# Nanobody mutations at the surface of a Thermaceae cation transporter

The nanobody covers a face of β-strands, together with an acidic loop and the edge of a helix, on a cation transporter from Thermaceae. The target sequence may represent just one domain of that protein.

Target sequence: MTPETSIRVGYLAVSGLTCADCAEEVQEALLEAEGVRMAAVFPEEGLAAVAYAPKITRRANLLLLVKAAAITHGRDYQAGWMGSRRMLGGEE

Starting nanobody: QVQLVESGGGLVQPGGSLRLSCAASGSIRNILGTGWYRQAPGEQRESVASMIIFGFIMYADSVKGRFTISRDNAKNTVALQMNSLKPEDTAVYYCHAQGLSRRKNYRYWGQGTQVTVSS

Co-folded model of the target and the binder:
């Protein structure tokens, strides 16, 4: 058994993405976390999707990274957790 | 390069149904999200239904239970089934798609299709 078989996709509600670079700032911040394989931010929907290994990084850490990016860039965007599912697409 | 084309709009009586369809022409590599938005005159555009990567689906509260977003992978289309239509659903409906390269997001909008719900 390996950590890679337990990849989840987390969904974050993201508000305050009002600047041209805000979505990319959040995307890059999430990609910096160990165990994140993919991150995408959808500013029109106010959402981010993150594929990550929960044995390596926790959802609270992902939320903290978004807060840290807002502070670093002088922004007021923020994120909240909406839920997650297994990446293998087996919603049974 | 990429064009989104909506179809299926029109005039319908309250309680009726319509099915909107959105076809993407051209090469959209790595489509990560798609959805439907609407805008009534004098109002801001609002999200109606979205389908985000890995099967995440969202609906606006005002349409939940009445509208269903779906994807036809064989036709490479996204559809919005609209049932139990109300006059408040009258708007121009837009298809939206977002793709991602490793470092750049790109976003596409259709031209819109009019939906009118009137007696």
């Amino acid at each position: 058994m390996t950590p890679e078989t337990s990849i989840r996709v987390g969904y974050l509600a993201v508000s305050g993405l009002t600047c041209a670079d805000c979505a990319e700032e959040v995307q890059e911040a999430l990609l910096e976390a160990e165990g994140v394989r993919m991150a995408a931010v959808f500013p029109e929907e106010g959402l981010a999707a993150v594929a990550y290994a929960p044995k390596i990084t926790r959802r609270a850490n992902l939320l903290l990274l978004v807060k840290a990016a807002a502070i670093t860039h002088g922004r007021d965007y923020q994120a909240g957790w909406m839920g997650s599912r297994r990446m293998l697409g087996g919603e049974e | 390069q990429v064009q989104l084309v909506e179809s299926g709009g029109g005039l319908v009586q309250p309680g009726g149904s319509l099915r909107l369809s959105c076809a993407a022409s051209g090469s959209i590599r790595n489509i990560l999200g798609t959805g439907w938005y609407r805008q009534a005159p004098g109002e801001q555009r609002e999200s109606v239904a979205s389908m985000i990567i890995f099967g995440f689906i969202m609906y606006a509260d005002s349409v939940k239970g009445r509208f269903t977003i779906s994807r036809d992978n064989a036709k490479n289309t996204v559809a919005l089934q609209m049932n139990s239509l109300k006059p408040e659903d009258t708007a121009v409906y837009y298809c939206h798609a977002q793709g991602l390269s490793r470092r750049k997001n790109y976003r596409y909008w259709g031209q819109g299709t009019q939906v009118t719900v009137s007696s």

All structures and effects on binding described here come from computation rather than experiment. Residues are numbered sequentially along each chain, not by an antibody scheme. Each round mutates the template, meaning the best design so far, and is judged against it.

## Round 1

F54V + F56V shrinks two aromatic residues in the binder's CDR2. F54 lies against target V9 and M87, and F56 against target Y11, L47 and M82. The mutant is predicted to bind far worse and is set aside. It has no reliable docked model, but valine may be too short to cover this hydrophobic patch from one or both positions.

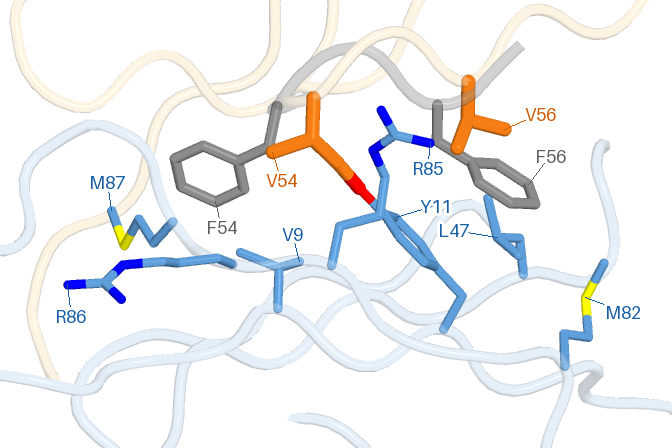
F54V + F56V near target V9, Y11, L47 and M87, with old side chains in gray, new ones in orange and target residues in blue. Dashes in these pictures mark polar contacts in a single prediction; the description keeps to bonds found in a majority of the models.

## Round 2

Q98M replaces a CDR3 glutamine that hydrogen-bonds to the backbone of target V41 and rests on target F42. The mutation is computed to be unfavorable, and the template stands. The complex cannot be modelled with confidence. Methionine cannot donate that hydrogen bond, which may matter in this binding arrangement.

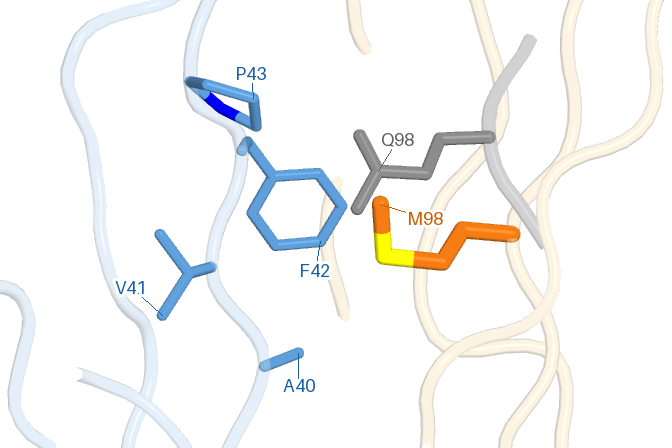
Q98M beside target V41 and F42.

## Round 3

I53M alters a CDR2 residue that touches target M38 and bonds to target Y11 through its backbone. This mutation is predicted to boost binding and enters the template. M53 retains both interactions and also reaches target F42 and A49, probably because its longer, unbranched chain fits further across the strands. Binder R45 and R107 gain salt bridges to target E44 and E24, respectively.

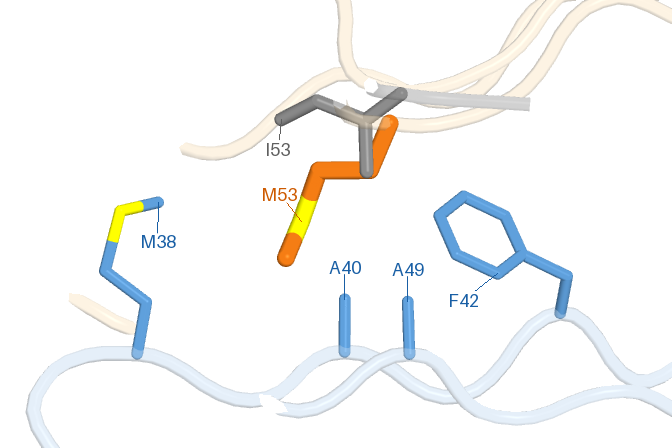
I53M among target M38, F42 and A49.

## Round 4

L32W + I52S changes two binder residues that meet target F42. L32 belongs to CDR1, while I52 in CDR2 also contacts target Y11, E45 and L47. The pair is predicted to diminish binding sharply and is discarded. No dependable pose emerges. Tryptophan may crowd the interface, serine may leave a gap, or both may happen.

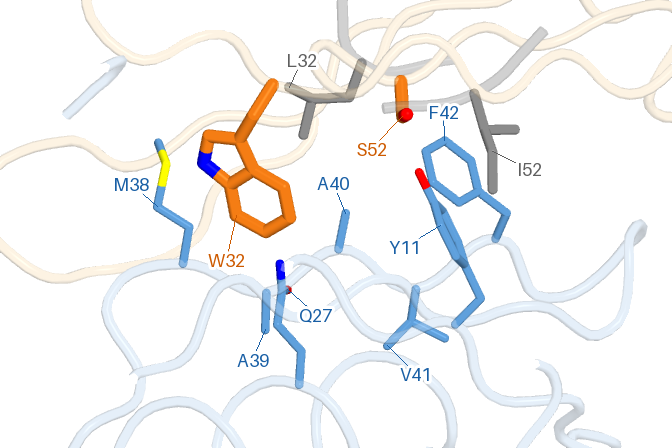
L32W + I52S near target Y11, M38 and F42.

## Round 5

In G33K + M58F, the CDR1 glycine only grazes target F42, and the CDR2 methionine lies on target L47. The resulting design is predicted to bind more tightly and becomes the template.

K33 runs along target F42 and forms a salt bridge with target E45, against which F58 also packs. Binder framework residues Y37 and S47 add hydrogen bonds to target E44 and E45, respectively. Lysine plausibly suits this spot because its hydrocarbon stem can cover a ring while its charged tip meets the acidic loop, although its effect cannot be separated from that of F58.

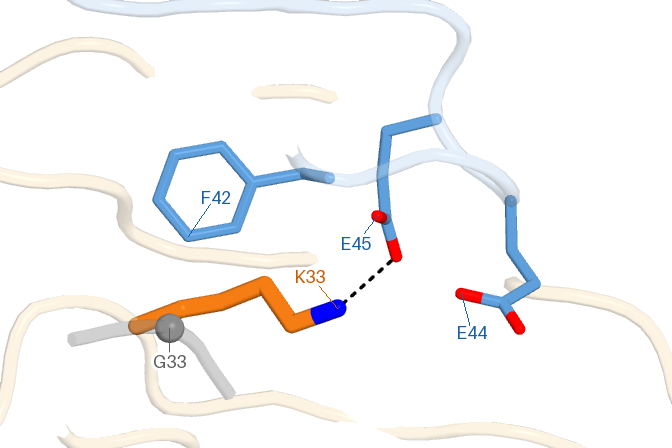
G33K beside target F42, E44 and E45.

## Round 6

F54Y + F56Y + F58L revises three CDR2 phenylalanines. F54 contacts target V9 and M87, with backbone bonds to Y11 and R85. F56 covers target Y11, L47 and M82, and F58 meets target E45. The set is computed to be strongly unfavorable and is not kept.

Most contacts survive, but Y54 loses the bond to target Y11, and Y56 no longer reaches target M82. The added hydroxyls may fit poorly here, though such modest changes hardly explain the size of the effect.

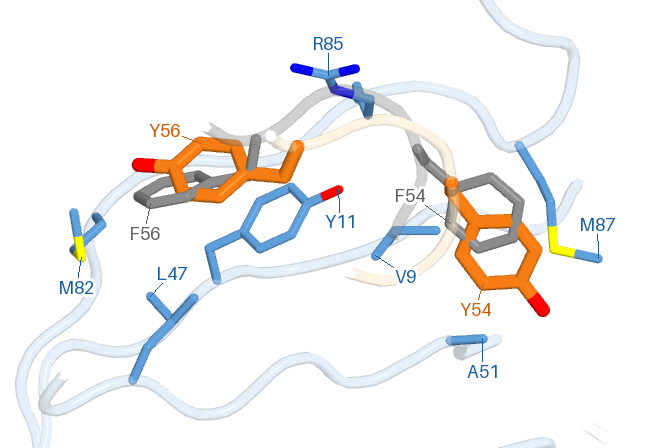
F54Y + F56Y near target V9, Y11, L47 and M82.

## Round 7

L32E + S50L + M53R involves binder L32, which touches target M38 and F42, S50, which brushes target E45, and M53, which sits on target M38 and A49. This variant is predicted to bind more weakly, so the template is unchanged.

The pose shifts. E32 forms a salt bridge with target R85, but R53 brings a like charge close to that same arginine, and L50 adds little. Binder K33, Y37 and I52 lose packing against the acidic loop. The new charges seem to draw the binder into a less complementary position.

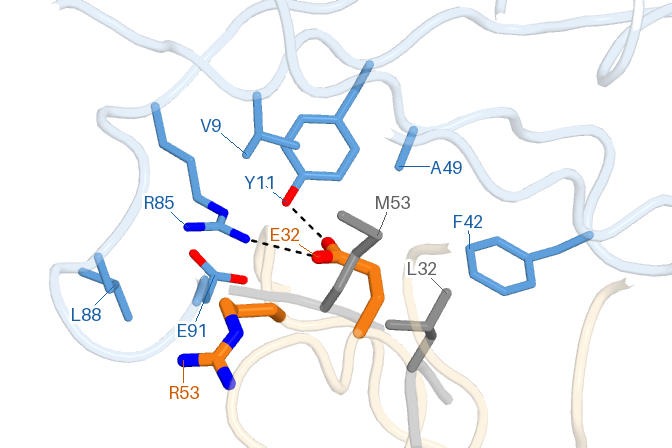
L32E + M53R near target Y11, F42 and R85.

## Round 8

F54N + N105Q + R107A spans CDR2 and CDR3. F54 lies on target V9 and M87, with backbone bonds to Y11 and R85. N105 hydrogen-bonds to target Q27, and R107 pairs with target E44. The combination is predicted to bind better and is carried forward.

In a shifted pose, N54 rests on target Y11 and A107 makes no lasting contact. The longer Q105 packs against target Q27, A40 and V41 and bonds to the V41 backbone. Binder K33 gains a salt bridge to target E44, and S50 a hydrogen bond to target E45. No single mutation can be credited, but an aromatic ring at binder position 54 appears dispensable.

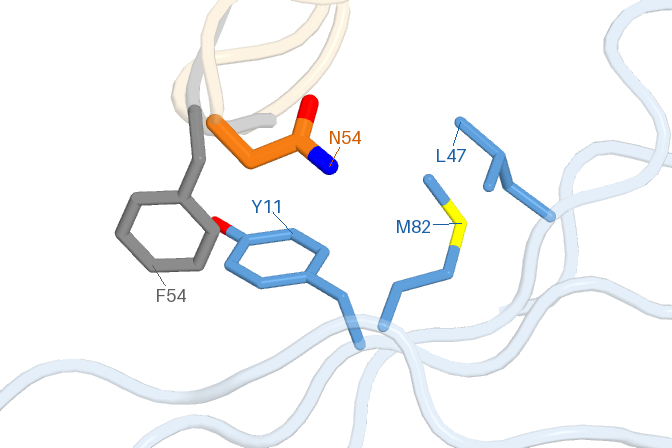
F54N near target Y11, L47 and M82, with the old binder superposed on the new pose.

## Round 9

Q98E puts a charge on the CDR3 residue that bonds to the backbone of target V41 and touches target F42. Binding is predicted to be much weaker, and the mutation is dropped. The model yields no trustworthy pose. Like methionine, glutamate lacks the amide donor, on which the present arrangement may depend.

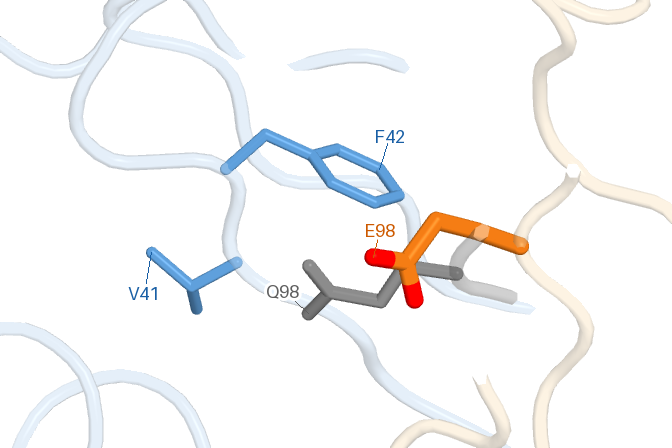
Q98E beside target V41 and F42.

## Round 10

T34V + L100F + Y106D includes only one binder residue in steady contact, CDR3 L100, which packs against target M38, A39 and A49. The triple mutant is predicted to bind far worse and is abandoned.

F100 spreads further, onto target A40, V50 and A51, while V34 and D106 remain out of contact. Binder K33 and Y37 lose their polar bonds to target E44, and I52 leaves target F42. Broader packing at one position may not repay these losses, and the other two mutations could disturb the binder's own structure.

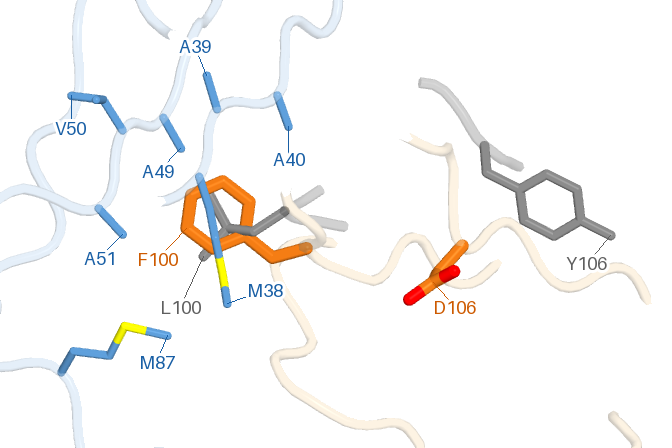
L100F + Y106D, with target M38, A39, A40 and A49.

## Round 11

L100F + S101L changes adjacent CDR3 residues. L100 sits on target M38, A39 and A49, while S101 hydrogen-bonds to target Q27 and pairs backbone to backbone with target A39. The pair is computed to be highly unfavorable, leaving the template as it is.

F100 now meets target M38, A51 and M87, and L101 holds no stable contact. Binder K33 and Y37 again lose their bonds to target E44. Without the serine's anchoring bonds, the loop may place the ring poorly.

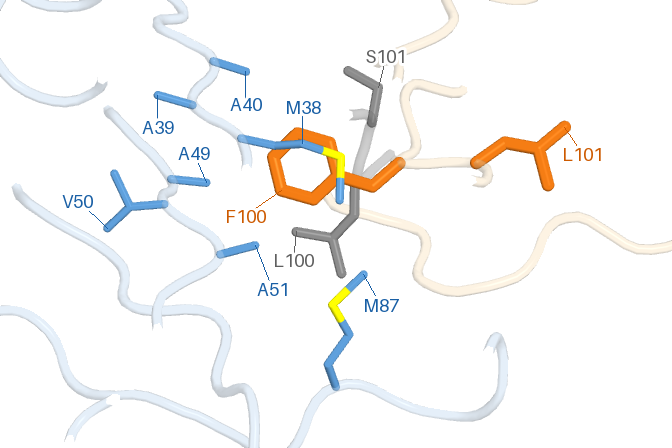
L100F + S101L near target M38, A39, A51 and M87, with the old binder superposed on the new pose.

## Round 12

G55V + Q98E + L100F joins a change at a CDR2 glycine, which has no steady contact, to two in CDR3. Q98 engages target V41 and F42, and L100 covers target M38, A39 and A49. Together they are predicted to boost binding, and all three join the template.

The binder shifts, and F100 now spans target M38, A39 and the helix residue L31, which binder R103 also reaches. E98 touches target F42 without the V41 bond, and V55 only skims target Y11 and R85. Q98E and L100F both appeared in discarded designs, so their value seems to depend on context. This pose may give the ring a better seat and make the amide unnecessary.

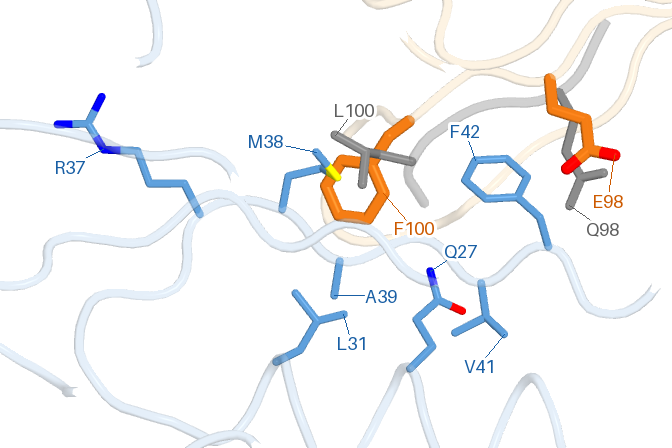
L100F + Q98E near target L31, M38, A39 and F42, with the old binder superposed on the new pose.

## Round 13

L32V shortens the CDR1 residue lying across target M38 and F42. It is predicted to diminish binding greatly and is not adopted. V32 keeps only the F42 contact, while binder E98 loses target F42 and F100 loses target L31. In this background, the smaller side chain may leave CDR3 less well supported.

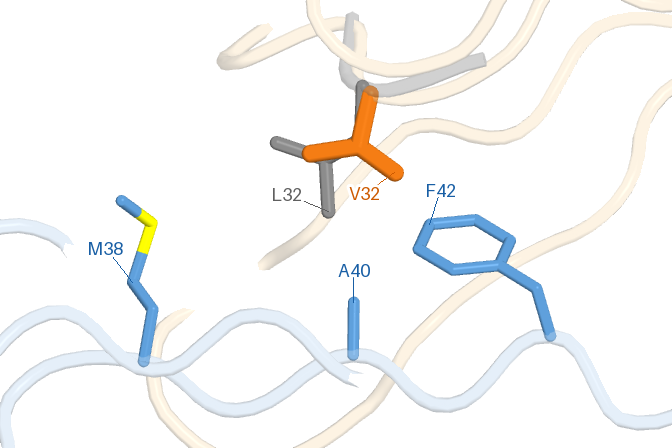
L32V beside target M38, A40 and F42.

## Round 14

V55F + K104L alters two peripheral binder residues: V55 lightly touches target Y11 and R85, and K104 grazes target Q27. The mutant is predicted to bind much more weakly and is passed over. Neither new side chain finds a firm contact. Binder F100 slides from target L31 and A39 toward A40 and F42, suggesting an indirect cost as the ring leaves the helix.

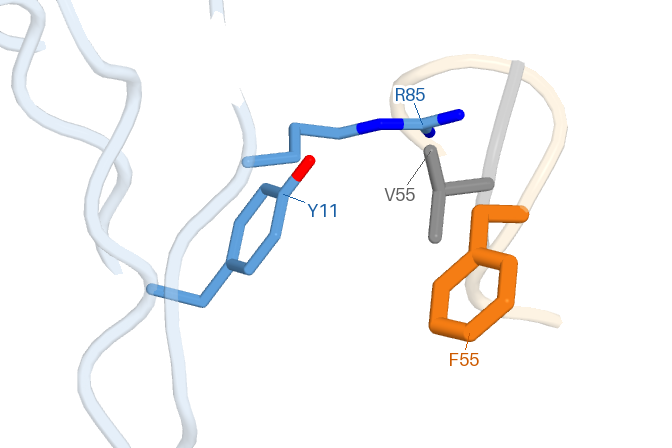
V55F near target Y11 and R85.

## Round 15

L32V + G99T pairs the shortening of L32, which contacts target M38 and F42, with a change at a CDR3 glycine that has no persistent contact. The pair is computed to be favorable and forms the new template.

V32 packs against target A40 and F42, binder M53 gains target A49, Q105 bonds to target Q27, and F100 stays on target L31. Only G99T distinguishes this design from that of round 13, so it accounts for the reversal. Because T99 makes no steady contact itself, it may act by restricting the shape of CDR3.

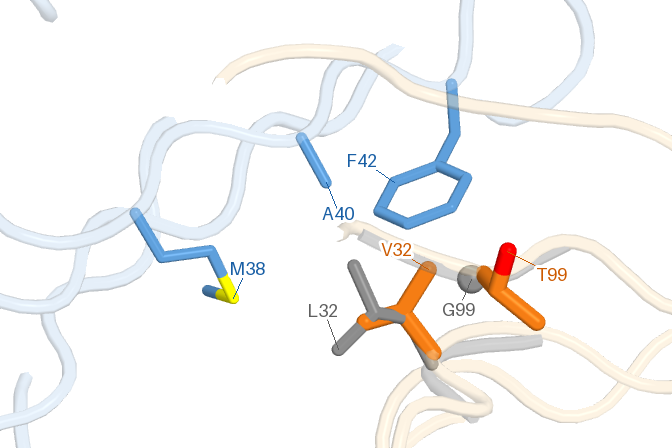
L32V + G99T, with target M38, A40 and F42.

## Round 16

F56L + F58Y + F100I replaces three binder phenylalanines. F56 covers target Y11, L47 and M82, F58 meets target E45 and L47, and F100 lies on target L31, M38 and A39. This design is predicted to bind worse and is not retained.

Y58 preserves its contacts, but L56 falls short of target M82, and I100 trades target L31 and A39 for A40. Binder Q105 also loses its bond to target Q27. Reduced reach at both ends of the interface is a plausible cause.

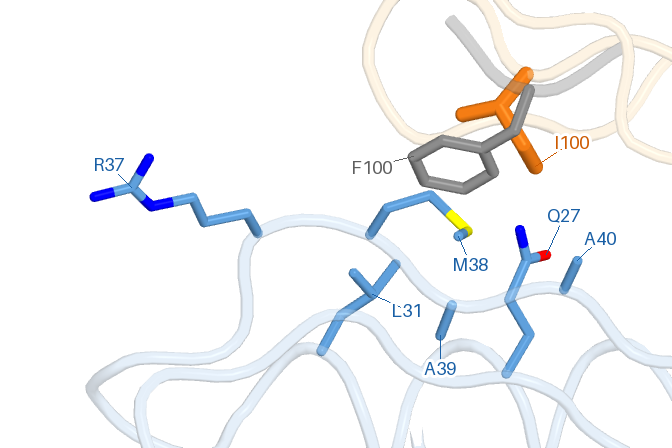
F100I among target L31, M38, A39 and A40.

## Round 17

K33Y + F58N + R103F touches all three CDRs. K33 lies on target F42 and forms salt bridges with target E44 and E45, F58 contacts target E45 and L47, and R103 rests on target L31. The set is computed to be very unfavorable, and the template stays.

The binder adopts a different pose, with Y33 on target R85 and M87, N58 on target M87, and F103 near target A13, G46 and M82. Losing the lysine's charge pairing may help release the original pose, but the mutations are not tested separately.

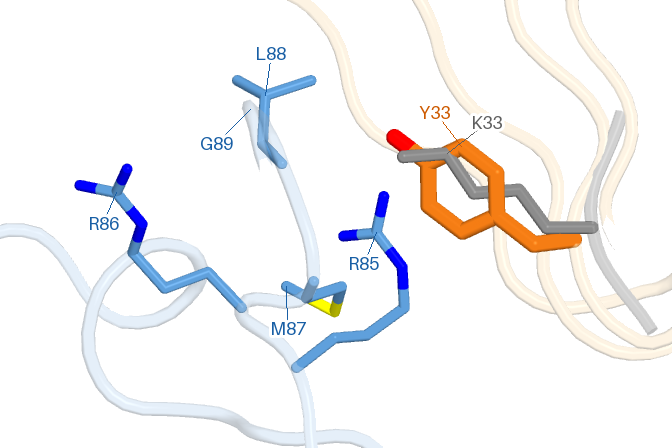
K33Y near target R85 and M87, with the old binder superposed on the new pose.

## What the predictions favor

The best design is that of round 15. It has a confidently modelled interface and is predicted to bind far better than the starting nanobody.

Final nanobody: QVQLVESGGGLVQPGGSLRLSCAASGSIRNIVKTGWYRQAPGEQRESVASMIMNVFIFYADSVKGRFTISRDNAKNTVALQMNSLKPEDTAVYYCHAETFSRRKQYAYWGQGTQVTVSS

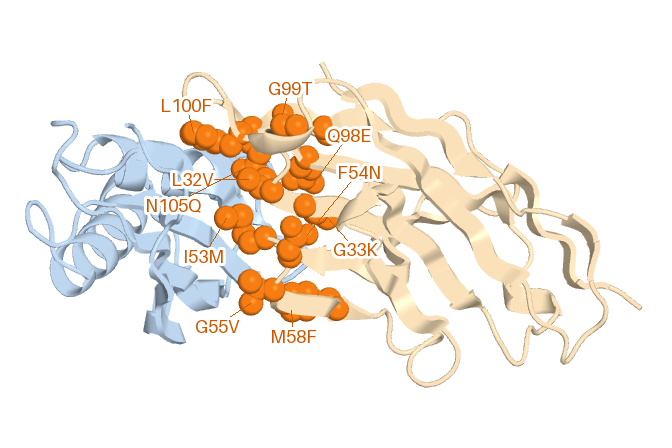
The final complex, with the target in pale blue, the binder in pale orange and side chains that differ from the start as orange spheres.

On the target's strands, the predictions favor hydrophobic cover. Binder V32 and I52 meet target F42, the flexible M53 reaches target Y11, M38 and A49, and the F56 ring spans target Y11, L47 and M82. At the acidic loop, they favor a positive charge and hydrogen-bond donors: binder K33 pairs with target E44 and E45, supported by Y37 and S50, with F58 packed alongside. Toward the helix, binder F100 and R103 cover target L31, while the Q105 amide suits the polar groups of target Q27 and the V41 backbone.

The models argue against replacing K33, I52 or F56, placing arginine near target R85, or adding hydrophobic bulk at the rim, although this evidence comes from combined mutations. They also discourage moving context-dependent mutations on their own. V32 is favored only together with T99, and E98 and F100 only in designs that carry both along with V55.